The binder covers a stretch of β-sheet on a ThiS family protein from Rhodobacterales. This surface has a hydrophobic middle, with an acidic loop on one side and a tryptophan and serines on the other.

Target sequence: MSDPVKVHLWSSLTRFTDGERVIEVEADTAGGVLKALKDAYPGLAPVLDAGVSVVIEDEMAPSLHTQVGAGAQVYLMQRLKGG

Starting minibinder: SPLERALREFLRRVKEIRKAALPVARRKIKRMERVLKEAVRRIIASRDPQAVRNLLETLYAILDHYEKVAKRLGMSKSFIAALKRGKRIAKKYL

This is the structural model for those sequences.
């Protein structure tokens, strides 16, 4: 049983997550994190689809296939289209 | 604008953090810096102050995590000081 990944959201996103700033998800890749967030909170989909970078612990994930370790701290960085 | 100036000032703090980091970490920080510069360019072009705020919130959280880890691991005082300076810049505009 792996620890859930902890995803940190910026404050304006909390209107879509019932006020929660840190969301725990079960995922093993950066893309899986985004999918789990959209599945749990469909209101996030437009923002996530518009473009975010995924920061896993201490490094930027170079692709959505980047693996995410159990219990990892994950951050979303708003990146407008084209990045 | 004050927000554009804030983002450019933050990029200078990221450069300080990179220079204070151990060599093994500098490549990772440089990659972060490159992506951040592109995000900054697009956010400034969008004329959306809330997008600037959102970016600074995320950067603050990341630096706060790094500071806690650096303190736990006993990393250099200069690296920890650089992280704190970056946090102060980000917090100033939150």
């Amino acid at each position: 049983m792996s620890d859930p990944v902890k995803v940190h959201l910026w404050s304006s996103l909390t209107r879509f997550t019932d006020g929660e700033r840190v969301i725990e998800v079960e995922a093993d890749t950066a893309g899986g994190v985004l999918k789990a967030l959209k599945d749990a909170y469909p209101g996030l989909a437009p923002v996530l689809d518009a473009g975010v970078s995924v920061v896993i612990e201490d490094e930027m994930a170079p692709s959505l296939h980047t693996q995410v370790g159990a219990g990892a701290q994950v951050y979303l960085m708003q990146r407008l289209k084209g990045g | 604008s004050p927000l554009e100036r804030a983002l450019r000032e933050f990029l200078r703090r990221v450069k300080e953090i990179r220079k204070a980091a151990l060599p093994v970490a500098r490549r990772k920080i440089k990659r972060m810096e490159r992506v951040l510069k592109e995000a900054v360019r697009r956010i400034i072009a969008s004329r959306d102050p809330q997008a600037v705020r959102n970016l600074l919130e995320t950067l603050y959280a990341i630096l706060d995590h790094y500071e806690k880890v650096a303190k736990r691991l006993g990393m250099s005082k200069s690296f920890i000081a650089a992280l704190k300076r970056g946090k102060r810049i980000a917090k100033k505009y939150l």

The binder's second and third helices form the interface. Every structure and outcome here comes from computation, and no affinity has been measured. Each mutant is made from the incumbent, the best design so far, and compared with it. Substitutions always refer to the binder.

## Mutant 1

Q: Binder E57 rests against target W10, hydrogen-bonds to S11 and forms a salt bridge with R21. Binder A61 lies on target Y75, while A39 has no lasting contact. What does A39K/E57R/A61W do?

A: It scores far below the incumbent, with no reliable pose. Arginine probably repels target R21, and the other larger side chains may not fit, but their effects cannot be separated.

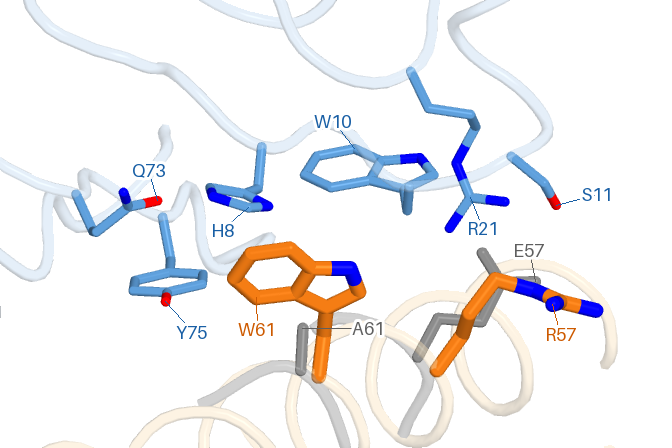
E57R and A61W laid onto the earlier pose near target W10, S11, R21 and Y75, with old side chains gray, new ones orange and target residues blue. In every panel, a dashed line is a polar contact in that particular model; the text goes by what most predictions agree on, which may be fewer bonds.

## Mutant 2

Q: T58, in helix 3, hydrogen-bonds to the backbone of target L76. How does T58Y fare?

A: It is predicted to diminish binding, and the binder's placement becomes uncertain. Tyrosine keeps a hydroxyl, but probably holds it too far out to reach the same backbone.

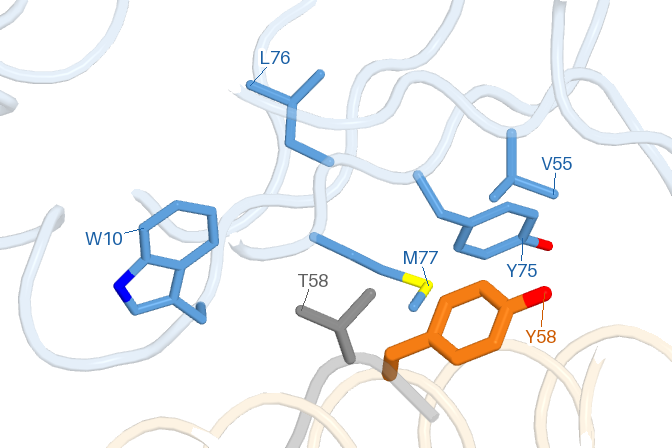
T58Y beside target Y75, L76 and M77.

## Mutant 3

Q: V35, in helix 2, touches target M60. Binder N54 meets target W10 and hydrogen-bonds to Q78, while T58 bonds to target L76. What about V35D/N54W/T58F?

A: The mutant scores far below the incumbent. No dependable pose emerges, plausibly because a charge replaces a hydrophobic contact and bulky rings replace compact hydrogen-bonding groups.

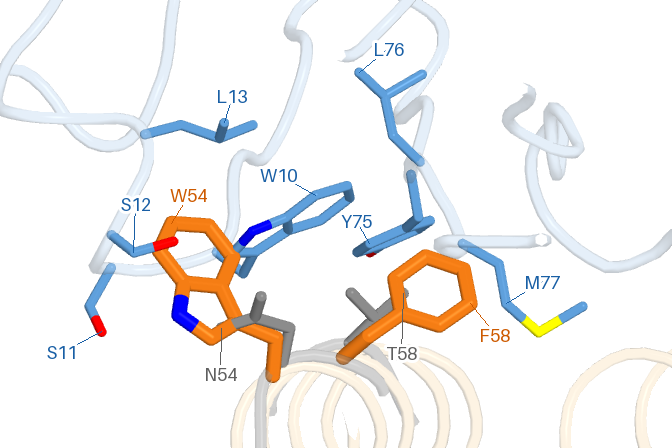
N54W and T58F laid onto the earlier pose near target W10, S12 and L76.

## Mutant 4

Q: Neither L36 in helix 2 nor Q50 in helix 3 touches the target consistently. What follows from L36N/Q50E?

A: Predicted binding diminishes, and the pose is uncertain. Contacts do not explain this, though asparagine may weaken the binder's own helix or core.

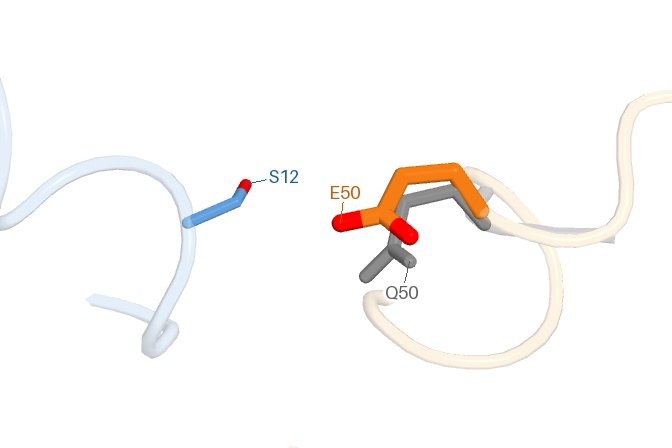
Q50E near target S12.

## Mutant 5

Q: A20 sits in helix 1, with no lasting target contact. What does A20E do?

A: It scores above the incumbent and is carried forward. E20 also stays off the target, and hydrogen bonds from binder H65 to target E57 and from binder Y66 to the target's D58 backbone disappear. The contacts leave the gain unexplained.

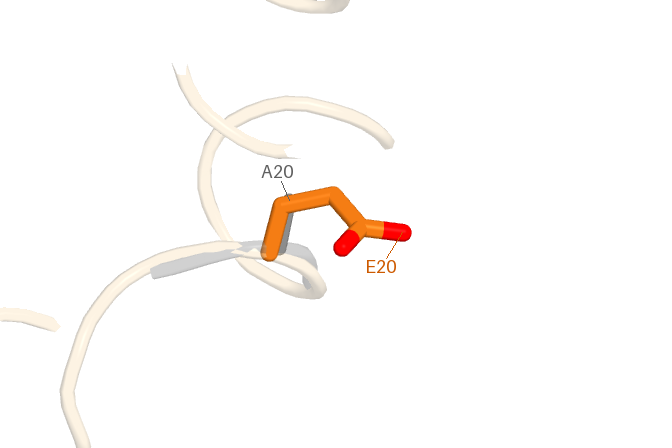
A20E with the old binder laid onto the new pose and no target residue close enough to draw.

## Mutant 6

Q: L59, in helix 3, has no regular target partner. How does L59F compare?

A: It scores below the incumbent. F59 grazes target M77, and helix 2 gains contacts with the acidic loop, but binder E57 loses target W10 and R21, and binder Y66 stops packing against D58. The ring may nudge helix 3 out of position.

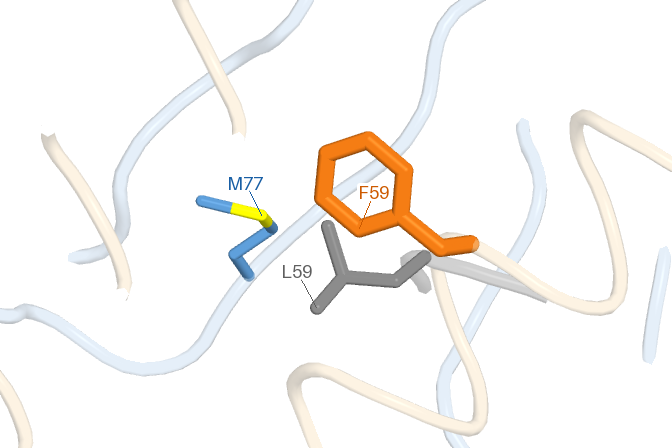
L59F beside target M77.

## Mutant 7

Q: K28 and R31, in helix 2, form salt bridges with target D58 and E59 respectively. Binder Y66 leans on and hydrogen-bonds to D58. What happens with K28E/R31E/Y66P?

A: The combination is predicted to diminish binding sharply, leaving no credible pose. The acidic loop probably repels the glutamates, and proline may distort helix 3.

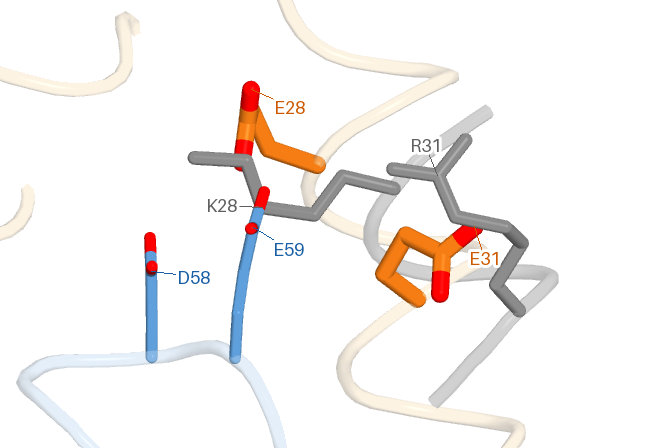
K28E and R31E laid onto the earlier pose near target D58 and E59.

## Mutant 8

Q: Binder I43 and A51 brush target L80 and Q78 respectively, and I62 rests on target Y75. Where does I43K/A51V/I62F land?

A: It scores far below the incumbent and cannot be placed reliably. Crowding of Y75 by phenylalanine is one possible cause, although any of the substitutions could contribute.

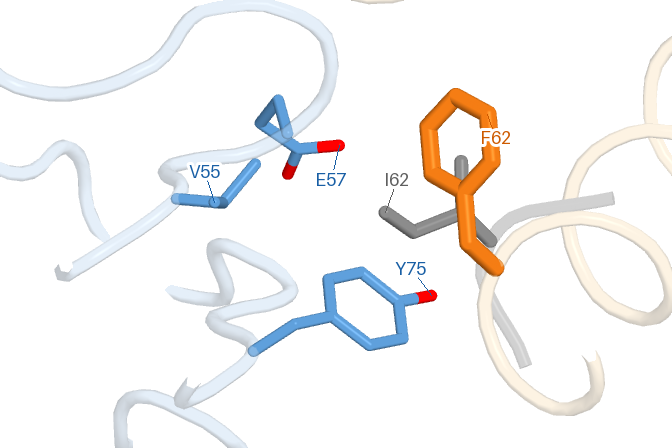
I62F among target V55, E57 and Y75.

## Mutant 9

Q: In helix 2, K28 pairs with target D58, and A39 lightly touches target M77. What comes of K28Q/A39S?

A: Predicted binding diminishes greatly, and no clear pose remains. Glutamine cannot keep the salt bridge, and serine may suit methionine less well than alanine does.

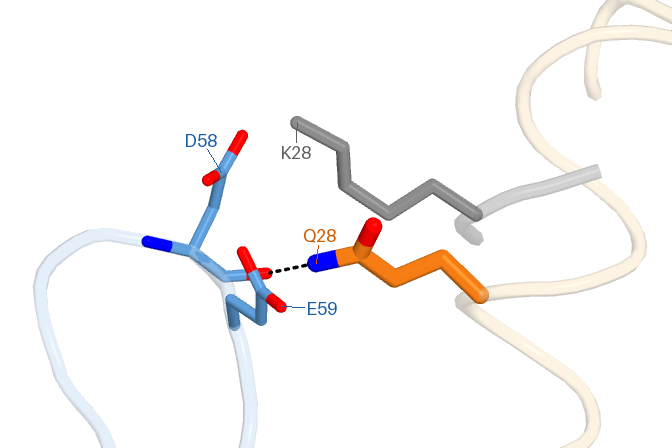
K28Q near target D58 and E59.

## Mutant 10

Q: Binder L36 grazes target M77, R42 lies against target L80, and binder E57 engages target W10, S11 and R21. What does L36W/R42I/E57Q do?

A: This mutant scores below the incumbent. W36 has no lasting contact, I42 still meets L80, and Q57 keeps the S11 hydrogen bonds but loses W10 and R21. Losing that salt bridge may outweigh new contacts made by binder R31 and V35, though E57Q is not tested alone.

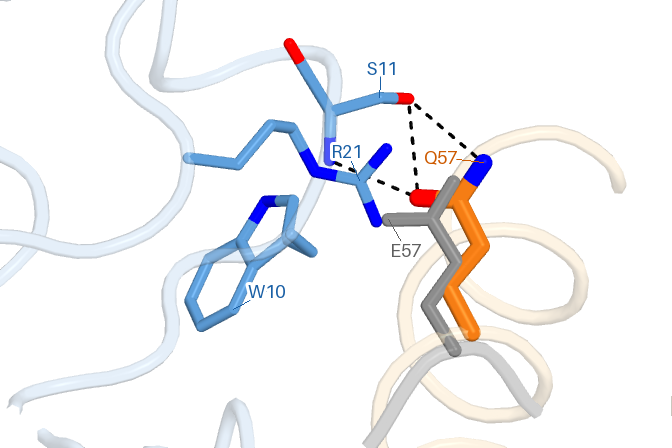
E57Q beside target W10, S11 and R21.

## Mutant 11

Q: Binder V35 and I62 rest on target M60 and Y75 respectively, while N54 hydrogen-bonds with target W10, S12 and Q78. How does V35P/N54Q/I62L fare?

A: It scores far below the incumbent, without a trustworthy pose. Proline probably disrupts helix 2, and the longer glutamine may miss asparagine's partners.

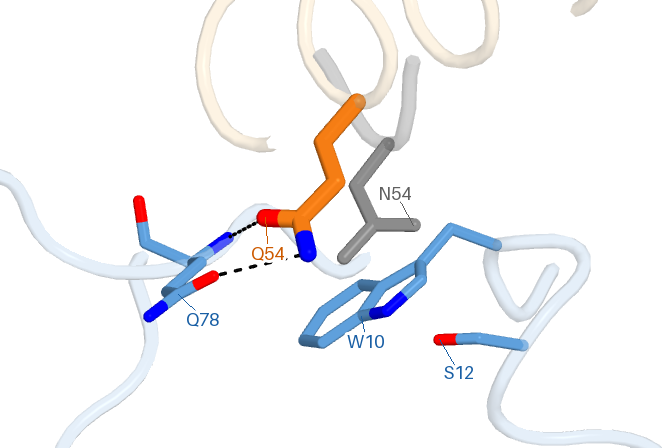
N54Q among target W10, S12 and Q78.

## Mutant 12

Q: Binder V35 contacts target M60, while L36 and A51 skim target M77 and Q78 respectively. What about V35L/L36F/A51P?

A: It is predicted to boost binding greatly, and all three substitutions enter the incumbent. The pose shifts, with L35 settling on target V55 and D58 and binder R31 gaining a salt bridge to D58. F36 has no lasting target contact, and P51 still skims Q78. The set may seat helix 2 better, with proline tolerated because it lies near the start of helix 3.

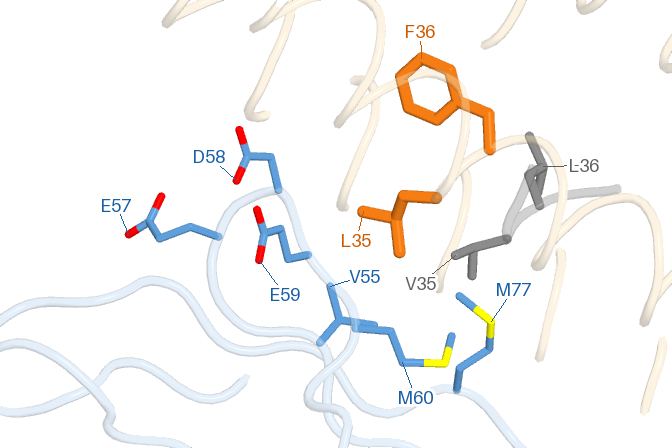
V35L and L36F near target V55, D58, M60 and M77, with the old binder laid onto the new pose.

## Mutant 13

Q: L22 lies in a binder loop without a target partner, and L35 now touches target V55 and D58. What follows from L22G/L35V?

A: The pair scores above the incumbent and is kept. The restored valine holds leucine's contacts, binder E38 gains target M77, and binder I62 gains target V55. Glycine may relax the loop, or valine may allow a closer approach.

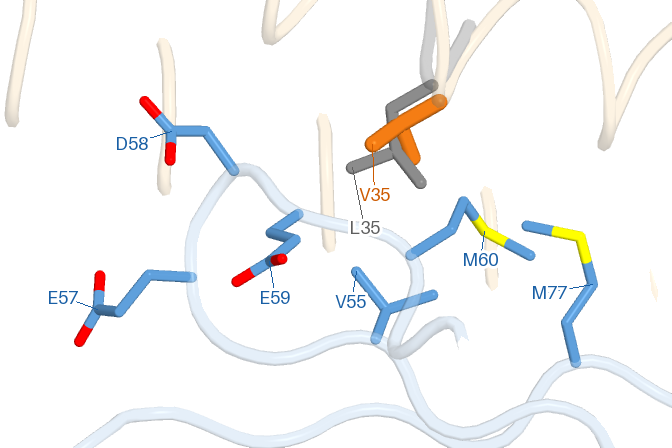
L35V near target V55, D58 and M77.

## Mutant 14

Q: Binder V35 sits against target V55 and D58. What does V35S do?

A: It is predicted to diminish binding substantially. In a shifted pose, S35 touches target E59 and hydrogen-bonds to the M60 backbone, while binder R31 moves its salt bridge from D58 to E59. A nonpolar side chain here appears to anchor helix 2 better than the new hydrogen bond does.

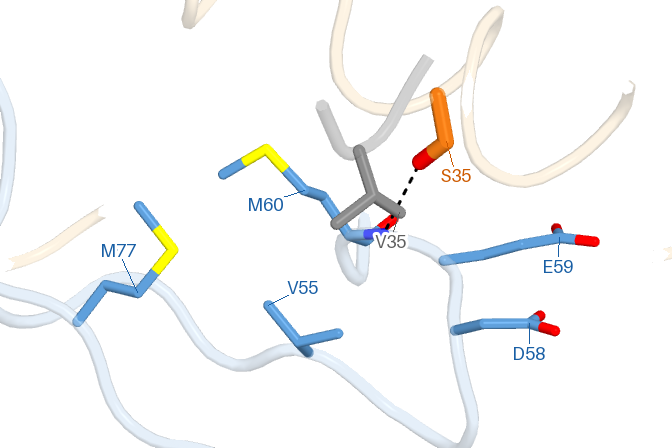
V35S among target V55, D58, E59 and M60.

## Mutant 15

Q: Binder P51 brushes target Q78 and L80, while P2 in helix 1 and L59 lack regular partners. How does P2M/P51A/L59F compare?

A: It scores far below the incumbent. M2 stays off the target, A51 brushes Q78, and F59 presses on target M77. Binder E38 loses M77, and R42 loses its hydrogen bond to that residue's backbone, suggesting that the ring displaces helix 2.

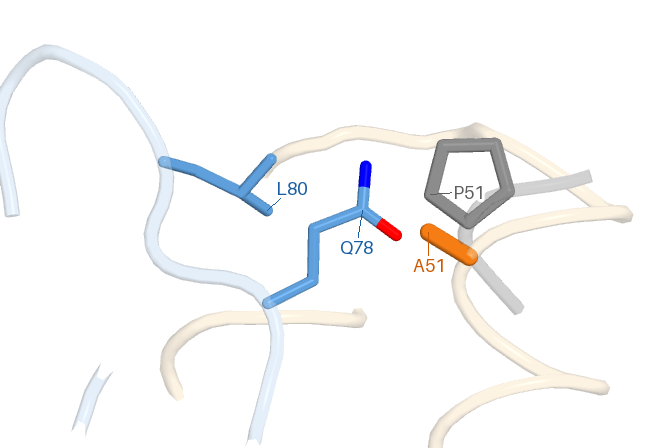
P51A near target Q78 and L80.

## Mutant 16

Q: R13, in helix 1, has no lasting target contact, and P51 skims target Q78 and L80. What happens with R13E/P51A?

A: It scores about level with the incumbent, which stays. E13 finds no partner, and A51 grazes Q78. Binder E38 loses its packing as V35 and T58 gain some. Proline seems dispensable here, unless the substitutions offset each other.

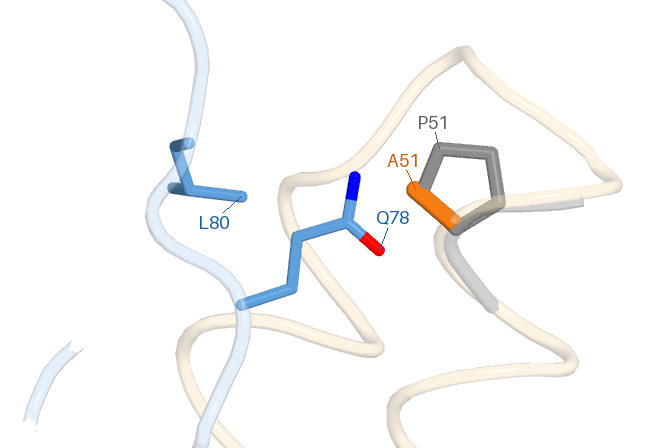
P51A beside target Q78 and L80.

## Mutant 17

Q: With binder P51 lightly touching target Q78 and L80, and L59 lacking a target partner, where does P51A/L59F land?

A: Predicted binding diminishes sharply. A51 rests on L80 and F59 on target M77, while binder E38 again loses M77 and R42 loses its bond to that backbone. Phenylalanine is the likelier cause, since it also scores lower alone and P51A is tolerated alongside R13E.

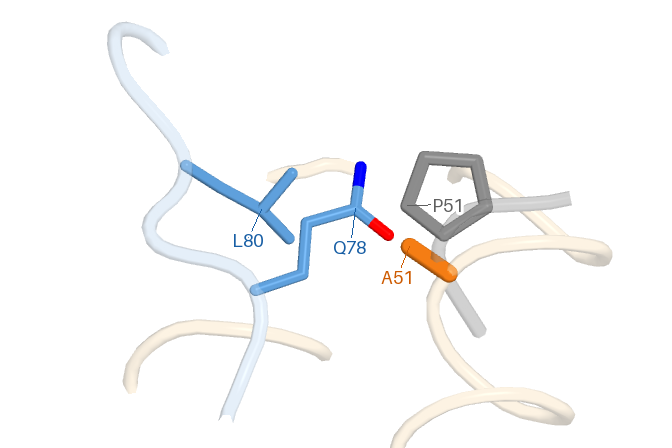
P51A with target Q78 and L80.

## What the target wants

The best design is mutant 13, which carries A20E/L22G/L36F/A51P. It scores far above the start and has a confidently predicted interface.

Final sequence: SPLERALREFLRRVKEIRKEAGPVARRKIKRMERVFKEAVRRIIASRDPQPVRNLLETLYAILDHYEKVAKRLGMSKSFIAALKRGKRIAKKYL

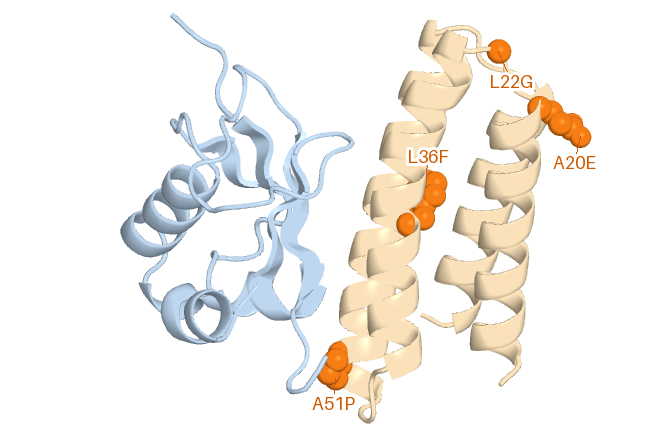
The final complex, with the target pale blue, the binder pale orange and side chains that differ from the start shown as orange spheres.

Along binder helix 2, the predictions favor positive charges at 28 and 31 facing the acidic loop, and valine or leucine at 35 against target V55. The best design also keeps a small alanine at 39 against target M77, and an arginine at 42 that hydrogen-bonds to target S53 and the M77 and Q78 backbone.

Along helix 3, they favor asparagine at 54 for target W10 and Q78, glutamate at 57 for target S11 and R21, and threonine at 58 for the target's L76 backbone. Binder L55 covers target M77, binder A61, I62 and H65 cover target Y75, and binder Y66 meets the acidic loop. Many of these positions change only in combination or not at all, so their individual preferences remain tentative.

The predictions most directly disfavor serine at 35, tyrosine at 58 and phenylalanine at 59. Combined substitutions also argue against reversing interface charges or placing proline well inside a helix. An added contact is no guarantee of better predicted binding when it comes at the expense of existing ones.